Side-chain replacements in a minibinder for RNA 2',3'-cyclic phosphodiesterase

The target is RNA 2',3'-cyclic phosphodiesterase: MAADRADATGAAGARAPAGSRTIGVAVQVPEPFGGWLQRTRESFGDPLAAAIPTHITLLPPTEVGDDALPGVEHHLTAVAGTERPFWIRLRGTGTFRPVSPVVFVALADGIGDCERLQERVLSGPLARELRFPYHPHVTVAHHLADELMDRAFKELAGYRADFEVRGFSLYEHGRDGVWRPRSEFAFAAAG

The starting binder: GYKFTEEQIEEAKKHIKEELAKLGVKVEVEAEETPFALELKIIKDGKEYYANIFKPTEKRNHDNRPIYDIDDEESKQKLIKDVKFKLGLD

Structure prediction before any mutation:
């Protein structure tokens, strides 16, 4: 999972040392929106489209020792148990440029729920300080030439999607550079 | 939490309409307030475009907060720049 504006401490990590792994925690954008946005991101020439499922980051790339992983999953299970489903409203585009080379689809609603969830995820065994304020978003172009970044910004300016979030996922950064879901954490009142 | 006044909402809509009218462009602007943003839907020739005015946040380290503030002239200029670009009027 590549670093973005919300976490300046985390560039996408190189391979983790032996006995550890690189993880991330995110809300996966559900079908049919997730797949469509992934293909659209690919159409802008963003090589990360194939490496990272469409998502809203909660925990940026973080190295954890193999021995610590069960405790992390227990923590995430507990966090999910304190949450209820909530709605996200995606509306149009924004950009973190020039501070960060990101164009994203913006959340017009659901921001506070994401902020609360992110704070709880970044507690206990995953406690850490962020250099920048958390700003939930769906990246659709990252580190592209300005023309392609501008194209993403303009082409998705009318994009809209509404969906209910019923949980979140832990992802692992594979040796092949691809992020894959490892564990899913459902909210207490998931229907 | 923060709430936009009706005057602020109408000023944002008016600002967009007036600036686009200077370019000979007529749009409709609809606003919907959420707990965290004023969602502006801009309608030109039947196509919809979105510009969101995000509310001030109480999160620490605000250097990377959404830059837009409805009462700030620089933020209003940024909004219009972004809207023009989205509508292909750059």
């Amino acid at each position: 999972m590549a670093a973005d504006r919300a976490d300046a401490t985390g560039a996408a990590g190189a391979r983790a040392p032996a006995g550890s792994r690189t993880i991330g925690v995110a809300v996966q954008v559900p079908e049919p929106f997730g797949g469509w946005l992934q293909r659209t991101r690919e159409s802008f020439g963003d090589p990360l489209a194939a490496a990272i499922p469409t998502h809203i980051t909660l925990l940026p790339p973080t190295e954890v020792g193999d021995d610590a992983l069960p405790g992390v999953e227990h923590h995430l299970t507990a966090v999910a148990g304190t949450e209820r489903p909530f709605w996200i409203r995606l509306r149009g585009t924004g950009t973190f440029r020039p501070v960060s080379p990101v164009v994203f689809v913006a959340l017009a609603d659901g921001i506070g729920d994401c902020e609360r969830l992110q704070e709880r995820v970044l507690s206990g065994p995953l406690a850490r300080e962020l250099r920048f304020p958390y700003h939930p978003h769906v990246t659709v172009a990252h580190h592209l030439a300005d023309e392609l970044m501008d194209r993403a910004f303009k082409e998705l300016a009318g994009y809209r999607a509404d969906f209910e979030v019923r949980g979140f996922s832990l992802y692992e950064h594979g040796r092949d550079g691809v992020w894959r879901p490892r564990s899913e954490f459902a909210f207490a009142a998931a229907g | 939490g923060y709430k936009f006044t009706e005057e602020q909402i109408e000023e944002a809509k008016k600002h967009i309409k007036e600036e686009l009218a200077k370019l000979g462009v007529k749009v409709e602007v609809e606003a919907e307030e959420t707990p965290f943003a004023l969602e502006l839907k801009i309608i030109k020739d039947g196509k919809e475009y979105y510009a969101n005015i995000f509310k001030p946040t109480e999160k620490r380290n605000h250097d990377n907060r959404p830059i837009y503030d409805i009462d700030d002239e620089e933020s209003k200029q940024k909004l219009i720049k972004d809207v023009k670009f989205k509508l292909g009027l750059d």

Every structure and binding outcome here comes from a computed prediction, and none is measured.

Trial 1. Problem: How does G88D change affinity for the target? Solution: It is predicted to lower it sharply. Binder Gly88, in a loop near the end of the chain, has no stable contact with the target. Asp88 forms salt bridges with target Arg89, Arg91 and Arg160, but the binder now sits in a different pose. The added negative charge may draw the loop toward these arginines at the expense of a better overall fit. The starting binder remains the current lead.

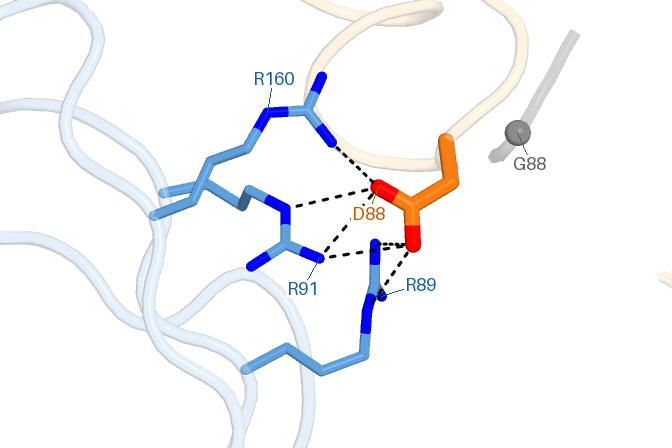
G88D is shown with the old binder laid onto the new pose, the old residue in gray, the new one in orange, and target Arg89, Arg91 and Arg160 in blue. Here and below, any dashes link polar atoms that lie close in one sampled model; a bond that most other predictions lack is treated as absent in the text.

Trial 2. Problem: What is the expected binding outcome of N61F? Solution: Binding is expected to diminish. Binder Asn61 lies in a loop and has no lasting partner on the target. Phe61 rests against target Pro133, and binder Pro66 picks up a contact with target Phe96. These added nonpolar contacts do not explain the decline. The replacement is dropped.

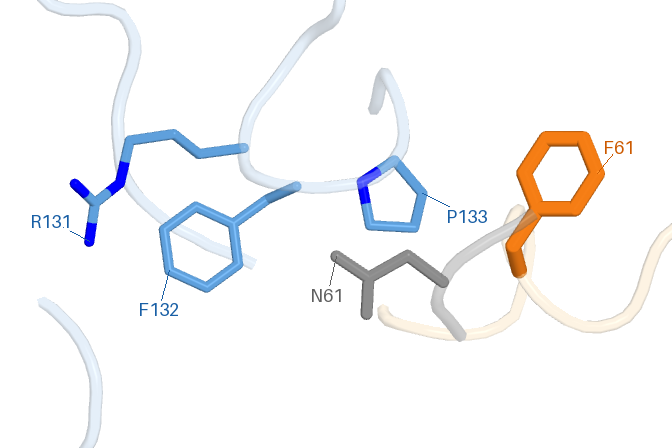
N61F is shown beside target Arg131, Phe132 and Pro133.

Trial 3. Problem: Is the Y50E+D63E+N64I+K86L variant predicted to bind more tightly or more loosely than the current lead? Solution: Far more loosely, according to the prediction. Binder Tyr50, on the third strand, lies against target Arg91, Gly158 and Arg160, hydrogen-bonds to Arg160, and pairs backbone to backbone with target Ala157. Binder Lys86, on the second helix, hydrogen-bonds to the backbone of target Thr93 and leans on target Phe153 and Ala157. The binder's loop residues Asp63 and Asn64 only graze target Pro133 and Val99, respectively. The variant cannot be placed reliably, so its contacts are unknown. Losing Tyr50 or Lys86 seems the likeliest cause, but no single replacement is isolated. None is kept.

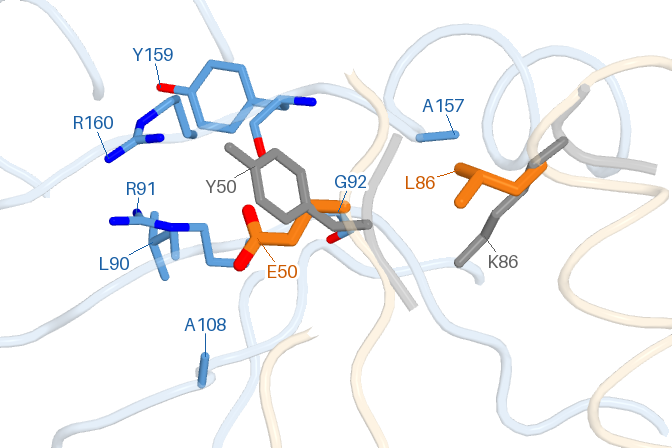
Y50E+K86L is shown on the earlier design's pose, with target residues including Arg91, Ala157 and Arg160.

Trial 4. Problem: How does A37F affect affinity for the target? Solution: Predicted affinity falls steeply. Binder Ala37, on the second strand, just brushes target Ala108, and with Phe37 no dependable bound arrangement emerges. A light contact need not mean there is spare room: the methyl group probably fits where an aromatic ring cannot. The current lead keeps Ala37.

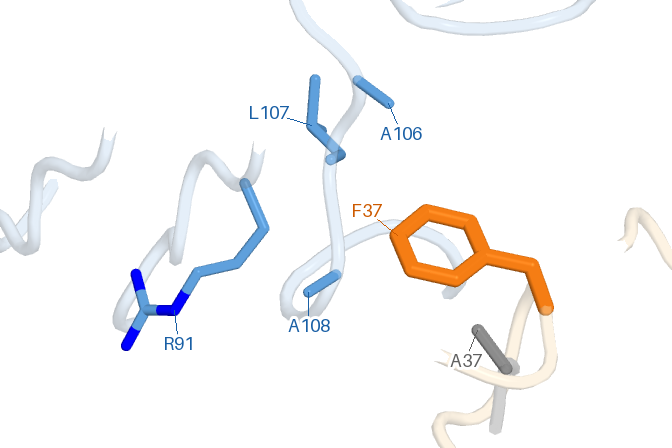
A37F is shown with target Arg91, Ala106, Leu107 and Ala108.

Trial 5. Problem: What binding outcome is expected from E32Q? Solution: Predicted binding is greatly diminished. Binder Glu32, on the first strand, forms a salt bridge with target Arg89. Gln32 holds no consistent contact, and the binder adopts another pose. Glutamine is close to glutamate in shape but neutral, which suggests that negative charge here helps position the binder on the target's arginine-bearing strand. Glu32 stays.

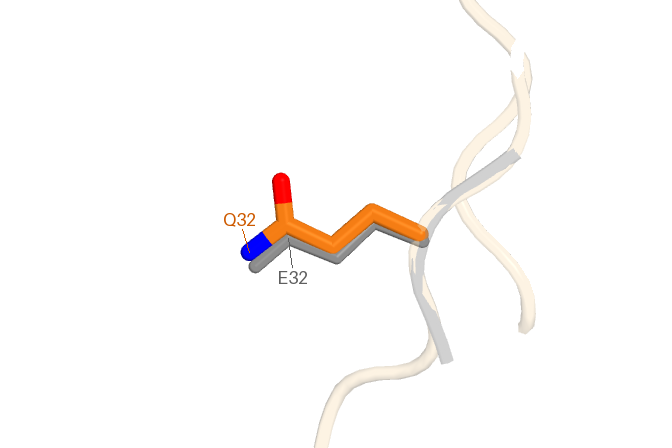
E32Q is shown with the old binder laid onto the new pose and no target residue near enough to draw.

Trial 6. Problem: Does the P66S variant bind more tightly or more loosely than the current lead in the prediction? Solution: It is predicted to bind more tightly. Binder Pro66, in a loop, makes no persistent contact. Ser66 hydrogen-bonds to the backbone of target Thr95 and sits against target Phe104. These contacts may contribute, but the benefit could also come from removing proline, whose ring restricts the shapes a loop can take. The variant becomes the current lead.

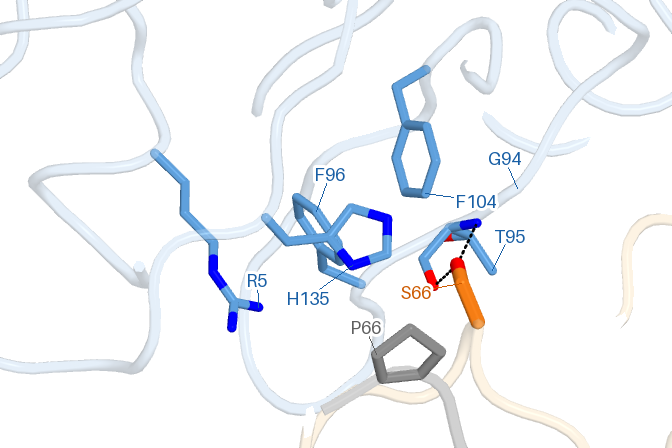
P66S is shown with target residues including Thr95, Phe96, Phe104 and His135.

Trial 7. Problem: How does E48H change affinity for the target? Solution: Computed affinity drops a long way. In the current lead, binder Glu48 on the third strand forms a salt bridge with target Arg160. With His48, the binder's position on the target becomes uncertain. Histidine is bulkier and mostly neutral, so it plausibly suits this positively charged neighborhood less well than an acidic residue does. The replacement is discarded.

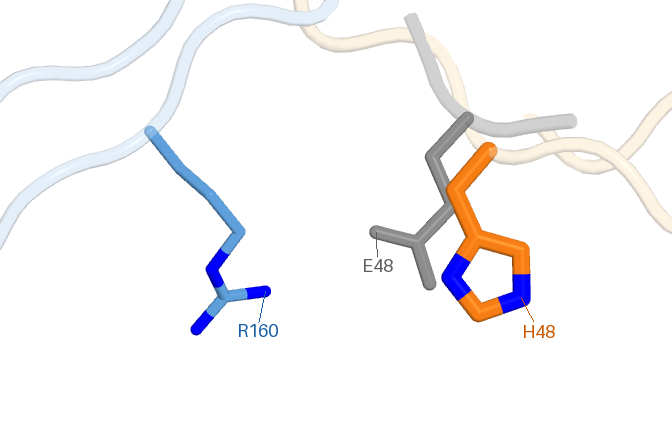
E48H is shown on the earlier design's pose, with target Arg160.

Trial 8. Problem: What is the expected binding outcome of E32W+K41W+F54S+F85D? Solution: Much weaker binding is expected. In the current lead, binder Glu32 pairs with target Arg89, and binder Lys41 lies near the like charge of target Arg160. Binder Phe54 touches target Ile111 and His135, while binder Phe85 lies against target Asp150, Phe153 and Lys154. The variant yields no trustworthy pose for comparison. Trial 5 suggests that losing the charge of Glu32 could be enough, though the effects of the four replacements cannot be separated. The current lead is unchanged.

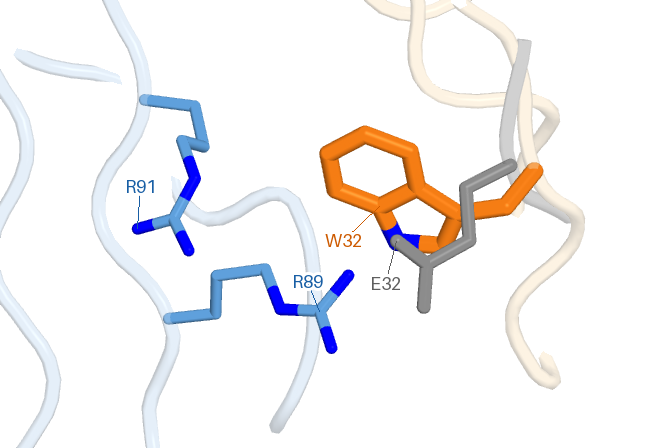
E32W is shown on the earlier design's pose, with target Arg89 and Arg91.

Trial 9. Problem: Is the F36D variant expected to hold the target more tightly or more loosely than the current lead does? Solution: Far more tightly, as modelled. Binder Phe36, in the loop between the first two strands, rests on target Ile111 and Gly112, where a helix begins. Asp36 still touches Ile111 and adds hydrogen bonds to the backbone of target Gly110, Ile111 and Gly112. The start of a helix exposes backbone NH groups and carries a partial positive charge, so a short acidic side chain is well suited to cap it. That fit apparently outweighs repulsion from nearby target Asp109. Binder Arg65 also gains a contact with target Val99. F36D joins P66S in the current lead.

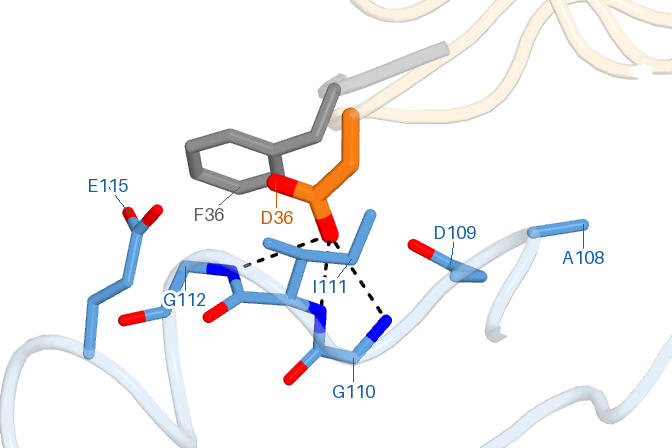
F36D is shown with target residues including Asp109, Gly110, Ile111 and Gly112.

Trial 10. Problem: What does F54Y do to affinity for the target? Solution: It leaves predicted affinity about the same. Binder Phe54, on the third strand, sits against target Ile111. Tyr54 preserves that contact, reaches target His135 and hydrogen-bonds to the backbone of target Leu107, while binder Arg60 loses its contact with Ile111. The gains and the loss may cancel, or the new bond may only repay the cost of taking the hydroxyl out of water. The current lead stays as it is.

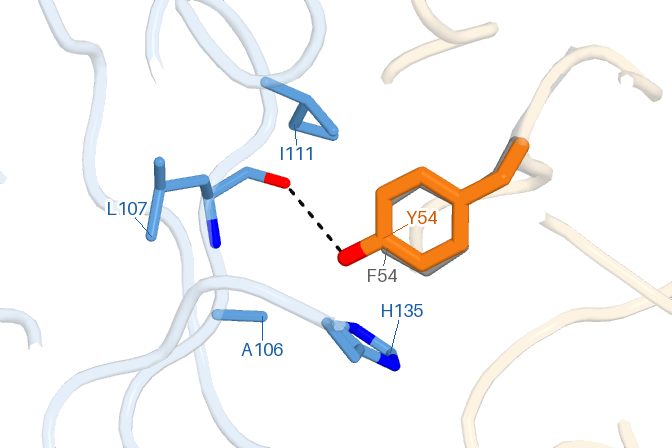
F54Y is shown with target Ala106, Leu107, Ile111 and His135.

Trial 11. Problem: What binding outcome is expected from S66N? Solution: Predicted binding is essentially unchanged. Binder Ser66 hydrogen-bonds to the backbone of target Thr95, whereas Asn66 finds no regular partner. Next door, binder Arg65 trades its contact with target Val99 for one with target His135. The serine's bond thus seems dispensable, which supports the idea that the gain in trial 6 owes more to removing proline. The current lead retains Ser66.

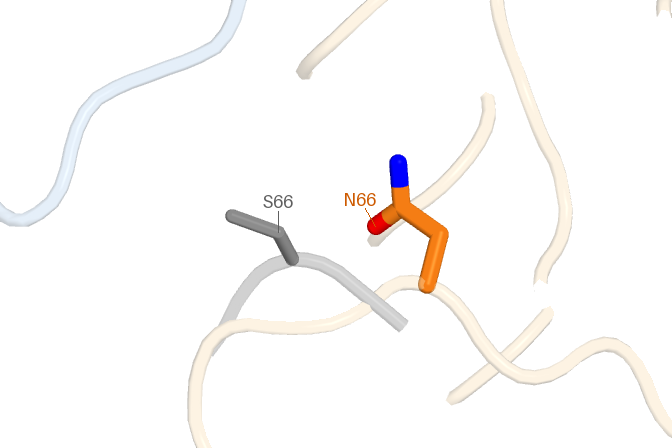
S66N is shown with the old binder laid onto the new pose and no target residue within drawing distance.

Trial 12. Problem: Is the F54Y+R65Y+F85Q+G88M variant predicted to bind more tightly or more loosely than the current lead? Solution: More tightly, by the prediction. Binder Tyr54 keeps the phenylalanine's contact with target Ile111 and adds a hydrogen bond to the backbone of target Leu107. Binder Tyr65 lies against target His135, whereas Arg65 touches target Val99. Binder Gln85 retains the contact that Phe85 makes with target Phe153 but gives up target Asp150 and Lys154. Binder Met88 settles against that lysine, which Gly88 scarcely reaches. Elsewhere, binder Pro35 gains packing with target Asp109, as does binder Lys59 with target Glu115 and Glu119, while binder Glu39 and Asp82 lose contact with target Ala108 and Phe153, respectively. Since F54Y alone is neutral, the gain probably needs at least one of the other replacements, but none can be singled out. All four enter the current lead.

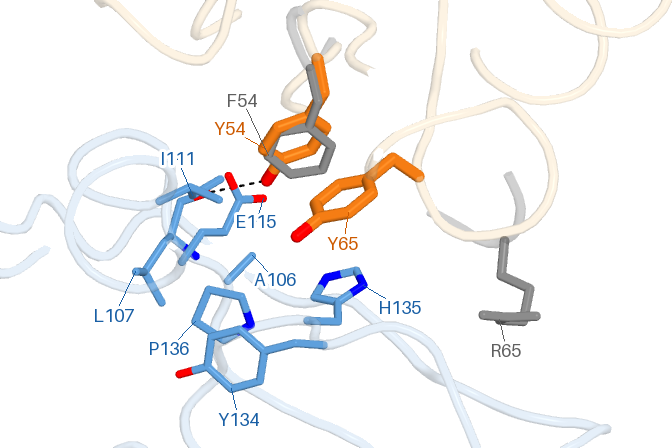
R65Y+F54Y is shown with the old binder laid onto the new pose, among target residues including Leu107, Ile111 and His135.

Trial 13. Problem: How does D90N change affinity for the target? Solution: Computed affinity hardly moves. Binder Asp90, at the end of the chain, forms a salt bridge with target Lys154, and neutral Asn90 makes no sustained contact. Chain ends tend to be mobile and surrounded by water, which may be why this charge pair is worth little. The replacement is not carried forward.

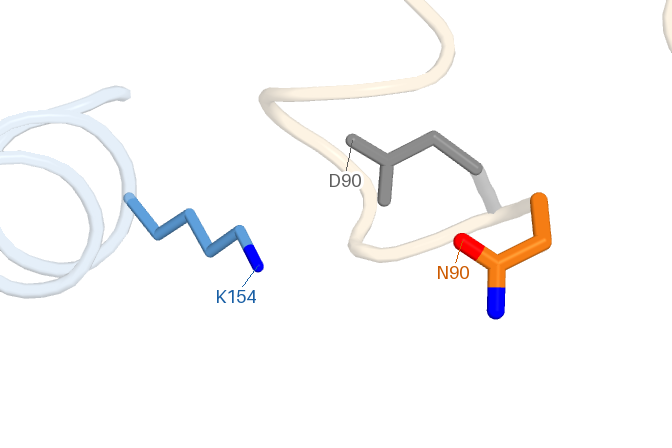
D90N is shown with target Lys154.

Trial 14. Problem: What is the expected binding outcome of E48D? Solution: Binding is expected to stay about the same. In the current lead, binder Glu48 only skims target Gly158, without its earlier salt bridge to target Arg160, and Asp48 does likewise. Set beside E48H, this suggests that keeping a negative charge or avoiding a ring matters more than side-chain length, although the two trials start from different leads. Glu48 is retained.

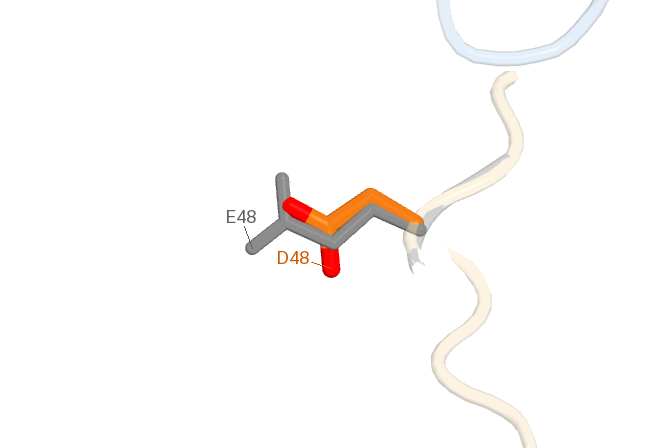
E48D is shown with no target residue close enough to draw.

Trial 15. Problem: Is the T34R variant modelled as binding more tightly or more loosely than the current lead? Solution: Neither; it is predicted to bind about as well. Binder Thr34, on the first strand, touches target Arg89 and Asp109 and hydrogen-bonds to the backbone of target Ala108. Arg34 lies against Ala108 and Asp109 but brings positive charge near target Arg89 and Arg91. Binder Glu39 regains contact with Ala108. Meanwhile, binder Glu32 loses its salt bridge to Arg89, binder Pro35 its contact with Asp109, and binder Asp36 its hydrogen bond to target Gly110. The contacts do not explain why these losses cost so little, and they caution against tying the E32Q result to that salt bridge alone. The replacement is not adopted.

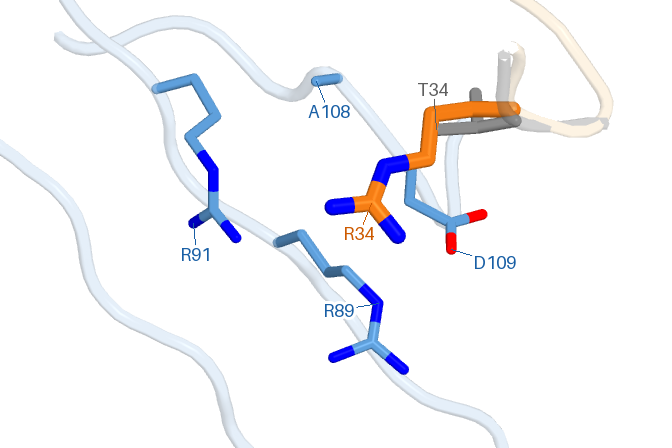
T34R is shown with target Arg89, Arg91, Ala108 and Asp109.

The best design overall is the lead from trial 12, which carries F36D+F54Y+R65Y+P66S+F85Q+G88M and is predicted to bind far better than the starting binder.

Its sequence: GYKFTEEQIEEAKKHIKEELAKLGVKVEVEAEETPDALELKIIKDGKEYYANIYKPTEKRNHDNYSIYDIDDEESKQKLIKDVKQKLMLD

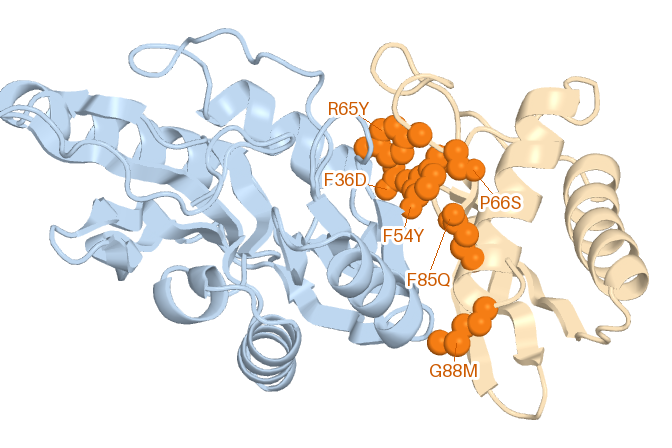
The whole final complex is shown with the target in pale blue, the binder in pale orange, and the side chains that differ from the start as orange spheres.

What does this target want from a binder? The predictions favor acidic side chains facing its arginines: binder Glu32 and Glu39 toward the patch formed by target Arg89 and Arg91, and either glutamate or aspartate at binder position 48. They strongly favor aspartate over phenylalanine at binder position 36, where it can accept hydrogen bonds from the target backbone at Gly110 to Gly112.

Binder Tyr50, Asn52 and Lys86 also bond to the target backbone and appear to help carry the interface, though none is tested alone, and binder Lys59 and Arg60 complement target Glu119 and Glu115. The predictions prefer a small residue at binder position 37, and serine or asparagine at 66. Either phenylalanine or tyrosine serves at binder position 54 against target Ile111, while binder Tyr65, Gln85 and Met88 are supported only as a group with Tyr54. Binder positions 34 and 90 tolerate the replacements tried.

On the binder, the predictions argue against neutralizing Glu32, and against phenylalanine at 37 or 61, histidine at 48, proline at 66 and aspartate at 88. They also discourage adding contacts for their own sake, especially when the binder must leave its pose to make them.